# Design review: a nanobody against mevalonate kinase

The target is a bacterial mevalonate kinase, possibly a single domain of it.

Target sequence: MAEGSGAVFLLNSGAPGETQPMVEIFMEKLKEEGFRNMLKNQFIKYNNACIKAFVKGDRNPLFNNLKKLSAIVLDNFDPMIPKGFHDLWREGLESEDYYLKLCGSGGGGFVMGFTRDYDKVKSKFEGFAPEVVYRF

Starting nanobody, numbered sequentially rather than by an antibody scheme: QVQLQESGGGLVQPGGSLRLSCAASGSPVSLYRLGWYRQAPGKQRELVAAIRTNGSPIYADSVKGRFTISRDNAKNTVYLQMNSLKPEDTAVYYCTALDIPTANYYWGQGTQVTVSS

The two are predicted to dock like this:
């Protein structure tokens, strides 16, 4: 992707990831037909579309699918969102200025973020040790 | 576009109860993550309660055990039952909806809740 004002960045939750508890939460949710249908028809679909758009450098499909994926995570995977990040997650969706994504199993560690304009949003991330890892 | 219309706010004494209602139009609420936020003067908006599309609720720690969120899909309405009200609960309460398929966020106009002796 071409260099510009857009960014992929990391935010530090200040806690290690919690793979075992998050797997247990996920496995319990898999017992629900509605959750399985959401995974099949929405989560996997949008996640694959994000990967495809990112590899191709297609910014508009990337952000359209990141928005949908971010909303699904907030509604279905909120225990996996690190403590202190729920408001920041919601604010991104509400403003449409950035979208957050889980790294690994969630519960702690890092949160990945995507924005078309890092300078517009970077002040929101003070206190989370933000690190830009890719520009586009 | 989804429209949200709140009702049920007012003045109540400490220890009293109110029930807020939020009627949605434009789409079935079964597709929404629904919520109530509040904003006191000079403070940032904060989550009070939310109900996921699967029906399970979320509560802020400050209201757990006192407030109950519920949804009536047939009436396209979300409710917030507020019991054991405290002066600290005084705020404008906003109904919100996150339409999961489109990921669009909608807000109501707000309703004033005042808890005062």
């Amino acid at each position: 992707m071409a260099e510009g004002s857009g960014a992929v960045f990391l935010l530090n939750s200040g806690a290690p990831g919690e793979t075992q508890p998050m797997v247990e939460i996920f496995m319990e949710k898999l017992k629900e037909e509605g959750f399985r249908n959401m995974l099949k028809n929405q989560f996997i679909k949008y996640n694959n579309a994000c990967i495809k758009a990112f590899v191709k450098g297609d910014r508009n499909p990337l952000f359209n699918n990141l928005k949908k994926l971010s909303a699904i995570v907030l509604d279905n995977f909120d225990p996996m969102i690190p403590k202190g990040f729920h408001d920041l997650w919601r604010e991104g969706l509400e403003s449409e200025d950035y979208y957050l994504k889980l790294c690994g199993s969630g519960g702690g560690g890092f949160v990945m973020g995507f924005t078309r304009d890092y300078d517009k949003v970077k002040s929101k991330f003070e206190g989370f040790a933000p690190e830009v890892v890719y520009r586009f | 576009q989804v429209q949200l219309q709140e009702s049920g706010g007012g003045l109540v004494q400490p220890g009293g109860s109110l029930r807020l209602s939020c009627a949605a139009s434009g789409s079935p609420v079964s597709l929404y993550r629904l919520g109530w936020y509040r904003q006191a003067p000079g403070k940032q908006r904060e989550l009070v309660a939310a109900i996921r599309t699967n029906g399970s609720p979320i509560y802020a720690d400050s209201v757990k055990g006192r407030f109950t969120i519920s949804r009536d899909n047939a009436k396209n309405t979300v409710y917030l039952q507020m019991n054991s009200l405290k002066p600290e609960d005084t705020a404008v309460y906003y109904c919100t909806a996150l339409d999961i398929p489109t990921a669009n966020y909608y807000w109501g106009q707000g309703t004033q809740v005042t808890v005062s002796s």

All structures and binding outcomes here are computed predictions, and none has been measured.

## 1. R33K/P101R

The starting nanobody is the first reference. Its CDR1 residue R33 forms a salt bridge with target D75 and hydrogen-bonds to the backbone of target L74, while P101 in CDR3 grazes target Y46 and K68. The mutant is predicted to destabilize the complex. No reliable pose emerges, perhaps because lysine cannot reproduce arginine's spread of hydrogen bonds, or because target K68 repels the new arginine.

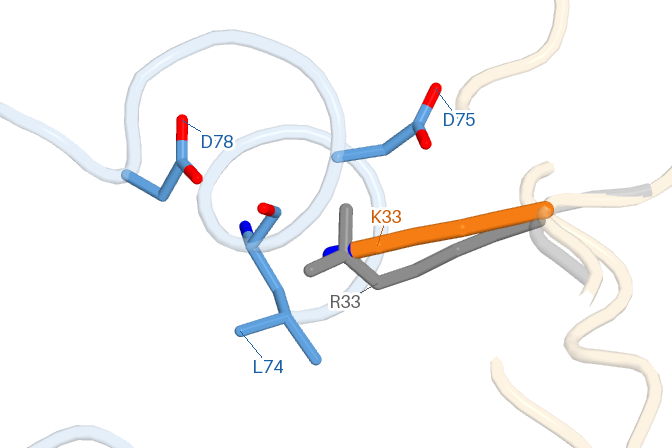
R33K overlaid on the reference pose, with the old side chain gray, the new one orange, and target L74, D75 and D78 blue. Dashes in these pictures mark polar contacts in a single prediction; the discussion ignores those that don't recur across predictions.

## 2. N54L/L98F

N54 in CDR2 lightly contacts target E32, and L98 in CDR3 rests against target A71. The pair is computed to be unfavorable, and its placement is uncertain. A rigid phenyl ring may not fit where leucine meets the target helix, though the loss of polar asparagine could also contribute.

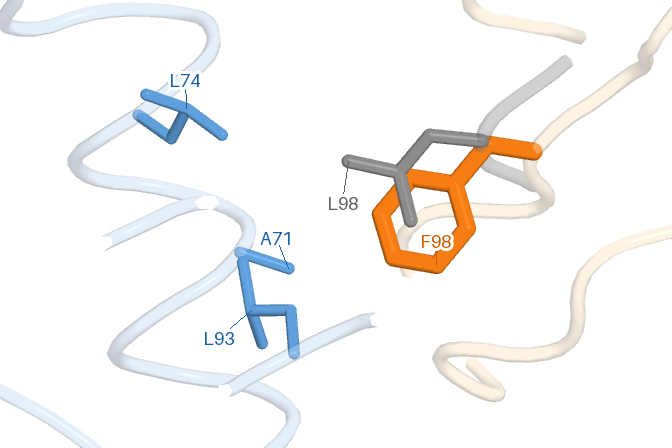
L98F beside target A71, L74 and L93.

## 3. A103Y/N104K

In CDR3, A103 lies against target K67 and K68, and N104 hydrogen-bonds to that same K67. This mutant underperforms in silico, with no dependable pose. Tyrosine plausibly crowds the helix, while lysine replaces a hydrogen-bond partner with a charge that these target residues would repel.

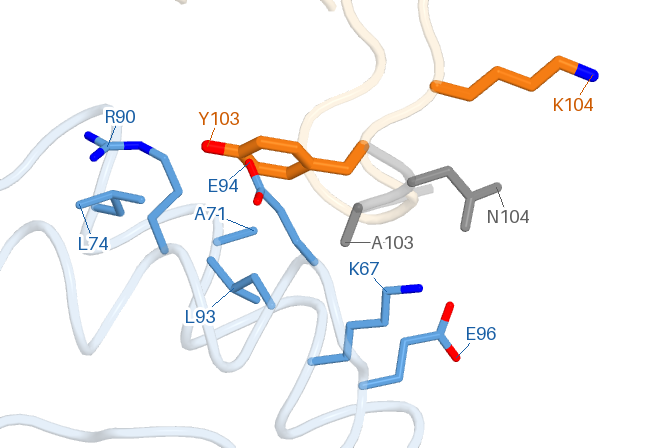
A103Y/N104K with target residues including K67, A71, L93 and E94.

## 4. R52K/T53R

In CDR2, R52 touches target D75 and forms a salt bridge with target D78. T53 hydrogen-bonds to target D75 through both backbone and side chain. The mutations are expected to reduce affinity. The new contacts are unresolved, but the result suggests that this acidic patch needs particular hydrogen-bond geometry more than extra positive charge.

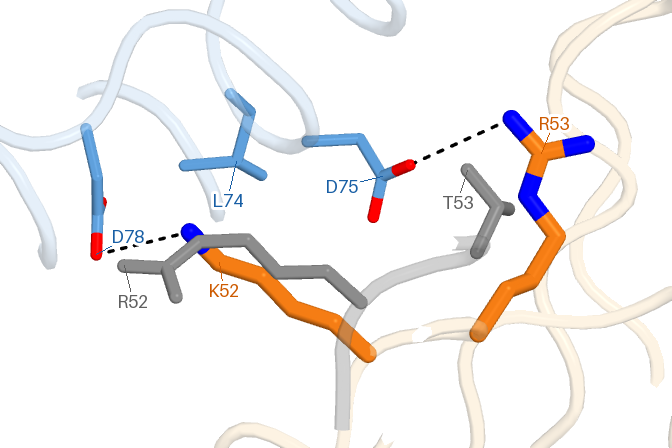
R52K/T53R near target L74, D75 and D78.

## 5. I100W/A103G

CDR3 residue I100 sits against target A71 and D75, and A103 against target K67 and K68. Changing both is predicted to be harmful, and no convincing pose results. Tryptophan may be too large for isoleucine's place on the helix, although its effect cannot be separated from glycine's.

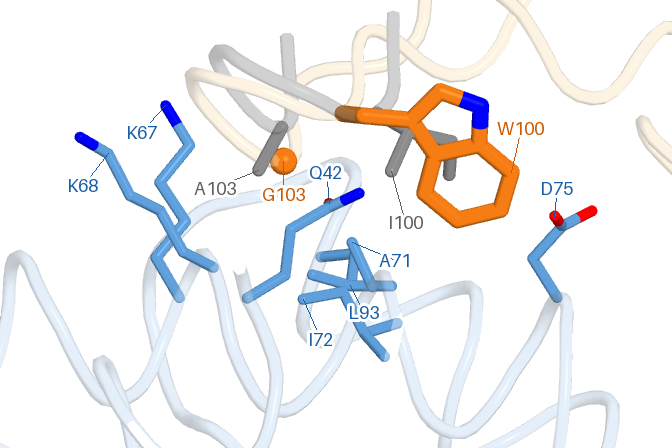
I100W/A103G overlaid on the reference pose, near target K67, K68, A71 and D75.

## 6. L98V/P101D

Binder L98 contacts target A71, while P101 only brushes target Y46 and K68. The combination is computed to be unfavorable. Without a trustworthy pose the cause is uncertain, but the shorter valine may fail to reach the surface that leucine covers.

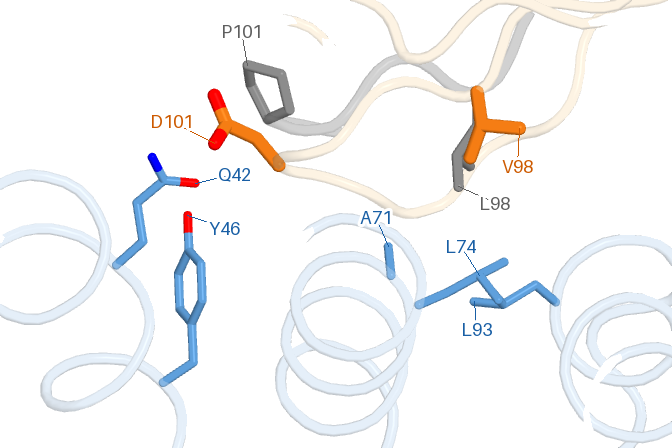
L98V/P101D overlaid on the reference pose, near target Y46, A71, L74 and L93.

## 7. R52H/N104Y

These mutations replace binder R52, which pairs with target D78, and binder N104, which hydrogen-bonds to target K67. The change is predicted to be harmless but brings no gain, so the reference stays. The nanobody adopts a different pose, with H52 grazing target V133 and Y104 lying against target G104 and S105. The tie therefore says little about whether either residue suits the original site.

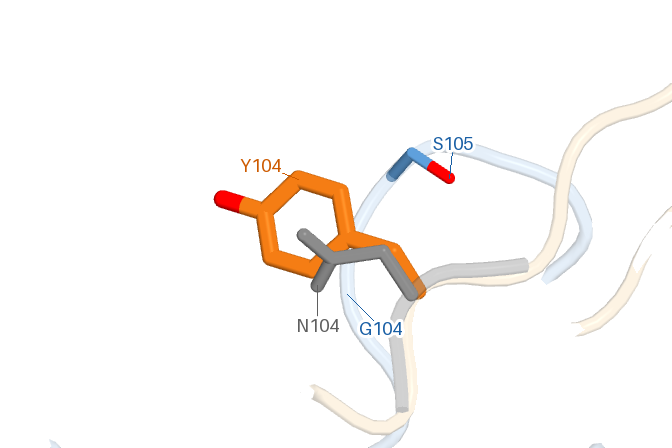
N104Y by target G104 and S105, with the reference binder overlaid on the mutant's pose.

## 8. L98I/Y105E

In CDR3, L98 meets target A71, and Y105 lies against target R90 and E94. The mutant is predicted to destabilize the complex and cannot be placed reliably. Glutamate gives up the aromatic surface and may be repelled by target E94. Isoleucine's different branching could also disturb packing.

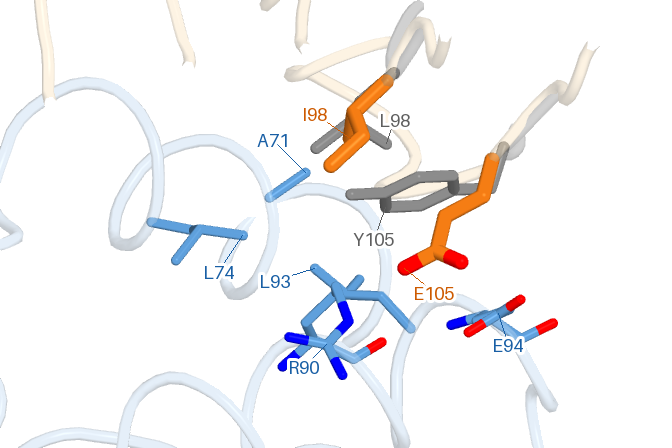
L98I/Y105E overlaid on the reference pose, near target A71, R90, L93 and E94.

## 9. P101D/A103D

Binder P101 skims target Y46 and K68, and binder A103 contacts target K67 and K68. Introducing aspartate at both is expected to reduce affinity. The pose is unresolved despite the apparent charge match, possibly because stripping water from a carboxylate at position 103 costs more than the lysines repay.

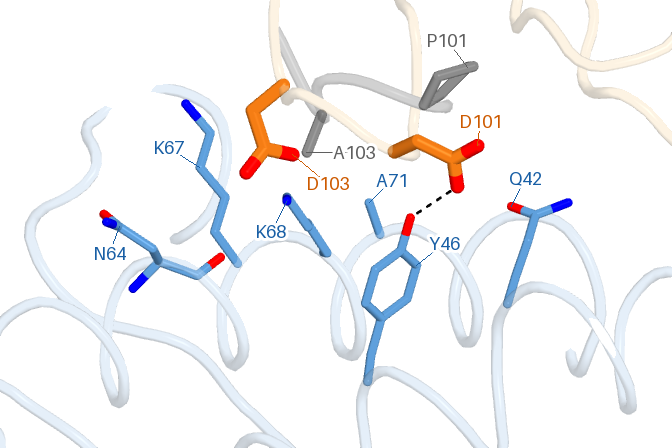
P101D/A103D with target residues including Y46, K67, K68 and A71.

## 10. A103M/Y105E

Binder A103 rests on target K67 and K68, and binder Y105 on target R90 and E94. In silico the mutant underperforms, with no settled pose. This second loss involving Y105E suggests that the ring matters, but methionine may also overfill position 103.

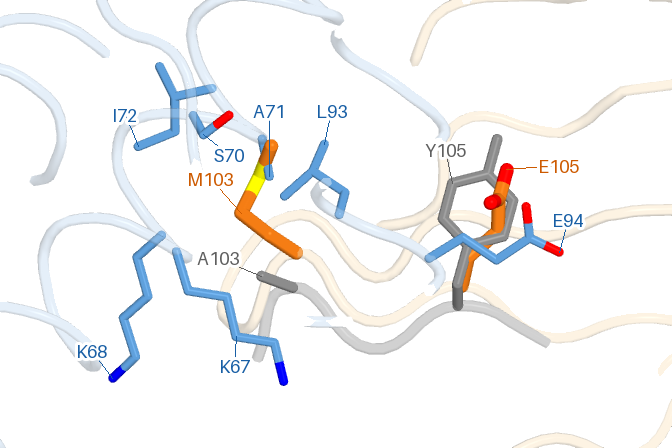
A103M/Y105E overlaid on the reference pose, near target K67, K68, L93 and E94.

## 11. T53K/I100H

Binder T53 hydrogen-bonds to target D75, and binder I100 covers target A71 and D75. Replacing them is computed to be unfavorable, leaving the binding geometry unclear. Lysine probably cannot mimic threonine's short-range hydrogen bond, and polar histidine may pack less well than isoleucine.

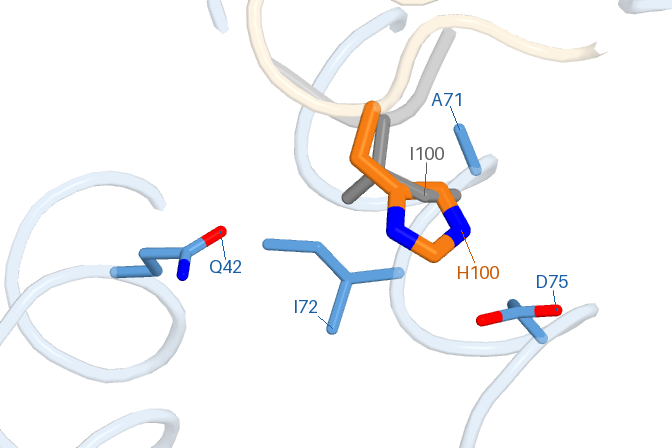
I100H beside target Q42, A71, I72 and D75.

## 12. R52K/A103L

Binder R52 forms a salt bridge with target D78, while binder A103 touches target K67 and K68. The mutations are predicted to be harmful, and no credible pose is found. Lysine keeps the charge but loses arginine's flat hydrogen-bonding group, and leucine may be too bulky so close to the helix.

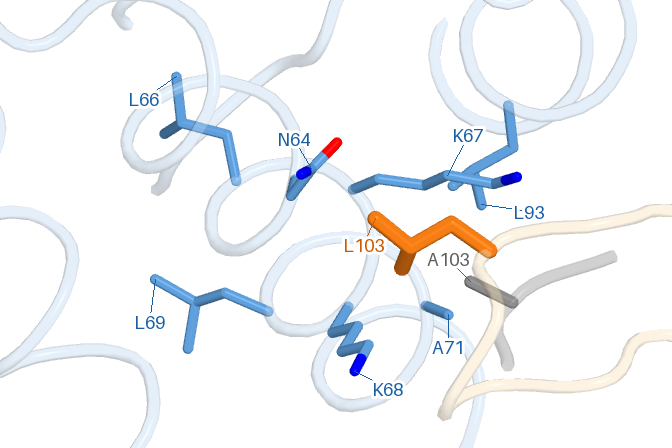
A103L overlaid on the reference pose, near target K67, K68, A71 and L93.

## 13. R33W/P101Y

Binder R33 engages target D75 and the backbone of target L74, whereas P101 has only glancing contact with target Y46 and K68. The aromatic pair is expected to reduce affinity, so the starting nanobody remains the reference. The new contacts are uncertain. Losing the salt bridge is a plausible cause, as is added bulk at either site.

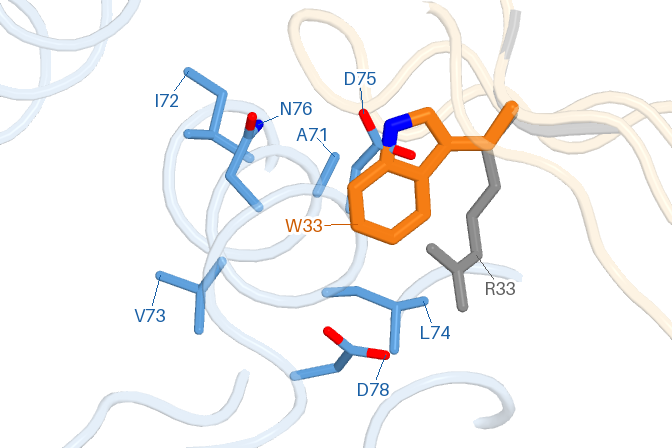
R33W overlaid on the reference pose, near target L74, D75 and D78.

## 14. Y32I/P101E

Y32 in CDR1 has no consistent target contact, and P101 in CDR3 just reaches target Y46 and K68. This mutant is predicted to stabilize the complex greatly and becomes the reference. I32 likewise makes no consistent contact, and E101 only grazes the same target residues, so the contacts do not explain the gain. Isoleucine might alter the loop that presents binder R33, or glutamate might be attracted to target K68.

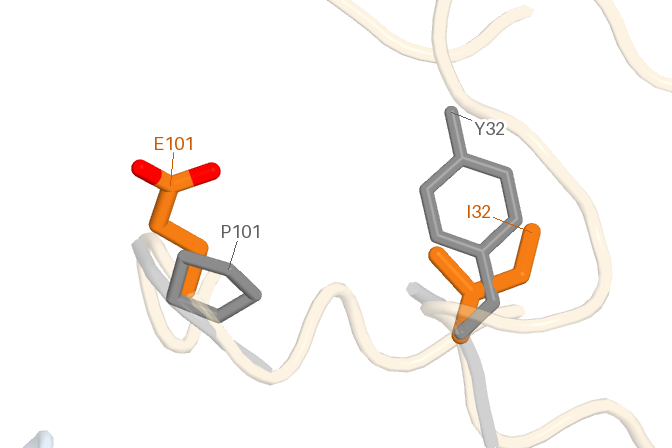
Y32I/P101E, with no target residue close enough to be drawn.

## 15. E101P/A103G

In the new reference, E101 brushes target Y46 and K68, and A103 lies against target K67 and K68. Restoring proline while removing alanine's methyl group is computed to be favorable, and this mutant, still carrying I32, becomes the reference.

P101 keeps the same faint contacts, G103 lightly touches target K67, A71 and L93, and binder L98 gains packing against target L93. Glycine may let CDR3 settle closer to this hydrophobic patch, although the two mutations are not tested separately. The glutamate is evidently dispensable in this background.

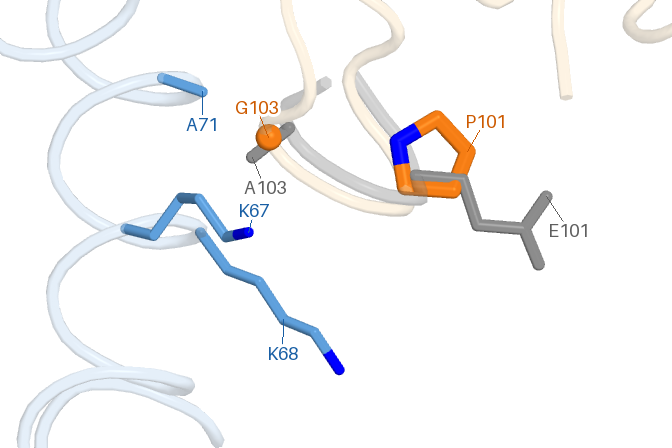
E101P/A103G near target K67, K68 and A71.

## 16. R52K/G103N

Binder R52 pairs with target D78, and G103 skims target K67, A71 and L93. The mutant underperforms the new reference by a wide margin in silico and has no reliable pose. Asparagine may obstruct the loop's approach, and lysine may weaken the salt bridge. Every mutant containing R52K has fared worse, though always with a second mutation.

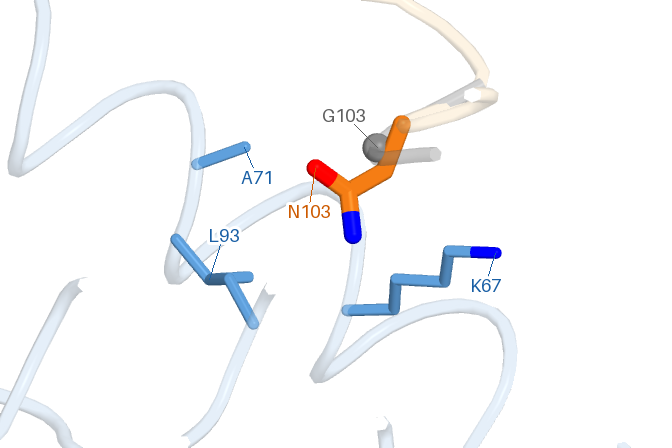
G103N beside target K67, A71 and L93.

## 17. P101F/T102Y

In CDR3, P101 makes slight contact with target Y46 and K68, and T102 with target K67 and K68. The mutations are expected to reduce affinity sharply. No clear pose remains, perhaps because adjacent rings crowd the target or reshape the loop. Light contact need not mean there is room to fill.

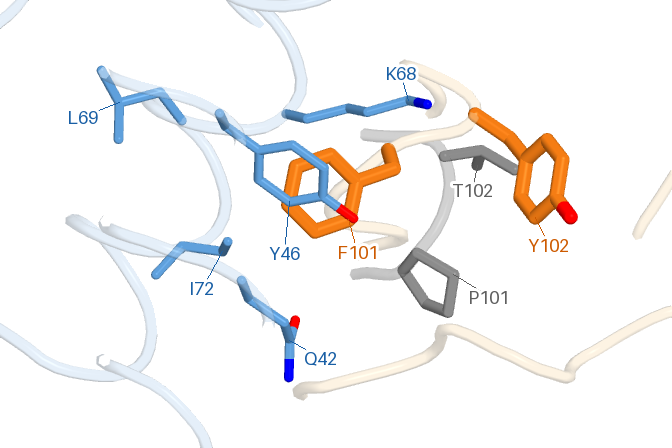
P101F/T102Y overlaid on the reference pose, near target Q42, Y46, K68 and I72.

## 18. R33Q/I58K

In the reference, binder R33 forms salt bridges with target D75 and D78 and hydrogen-bonds to the backbone of target L74. I58 in CDR2 grazes target D78. The pair is predicted to be very harmful and is not kept. The nanobody shifts to another pose, where Q33 hydrogen-bonds to target E131 and touches target V133, and K58 lies against target E131. Neutral glutamine probably cannot anchor the acidic patch, though I58K may share responsibility.

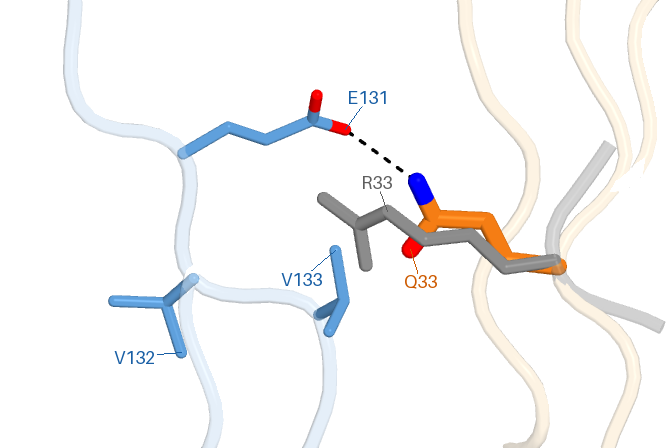
R33Q by target E131, V132 and V133, with the reference binder overlaid on the mutant's pose.

## The final design and what the predictions favor

The best design is mutant 15, which differs from the start by Y32I/A103G. It far outperforms the starting nanobody in silico, and its interface is predicted with moderate confidence.

Final sequence: QVQLQESGGGLVQPGGSLRLSCAASGSPVSLIRLGWYRQAPGKQRELVAAIRTNGSPIYADSVKGRFTISRDNAKNTVYLQMNSLKPEDTAVYYCTALDIPTGNYYWGQGTQVTVSS

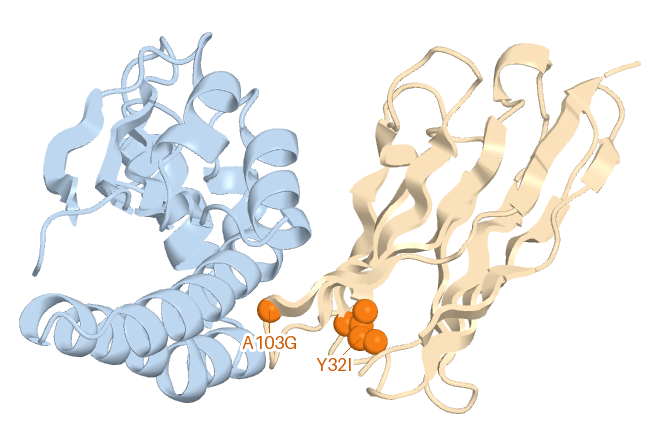
The whole final complex, with the target pale blue, the binder pale orange and the Y32I/A103G positions as orange spheres.

The predictions favor a polar anchor on target L74, D75 and D78, supplied by arginines at binder positions 33 and 52 and a short hydrogen-bonding threonine at 53. Beside it, they favor medium-sized aliphatic side chains, with binder L98 on target A71 and L93 and binder I100 on target A71 and D75. Binder N104 hydrogen-bonds to target K67, framework Y37 hydrogen-bonds to target R90, and binder Y105 lays its ring against target R90 and E94.

Binder position 103 fares best when small, with glycine in the best design. Isoleucine at binder position 32 is shared by both improved mutants, so it is worth keeping, though any effect is probably indirect. Binder position 101 accommodates proline or glutamate.

The predictions disfavor mutants that add bulk across binder positions 98 to 103, exchange the anchoring arginines for lysine, or trade close contacts for a merely complementary charge. Because the mutations come in pairs, each of these single-position preferences remains an inference.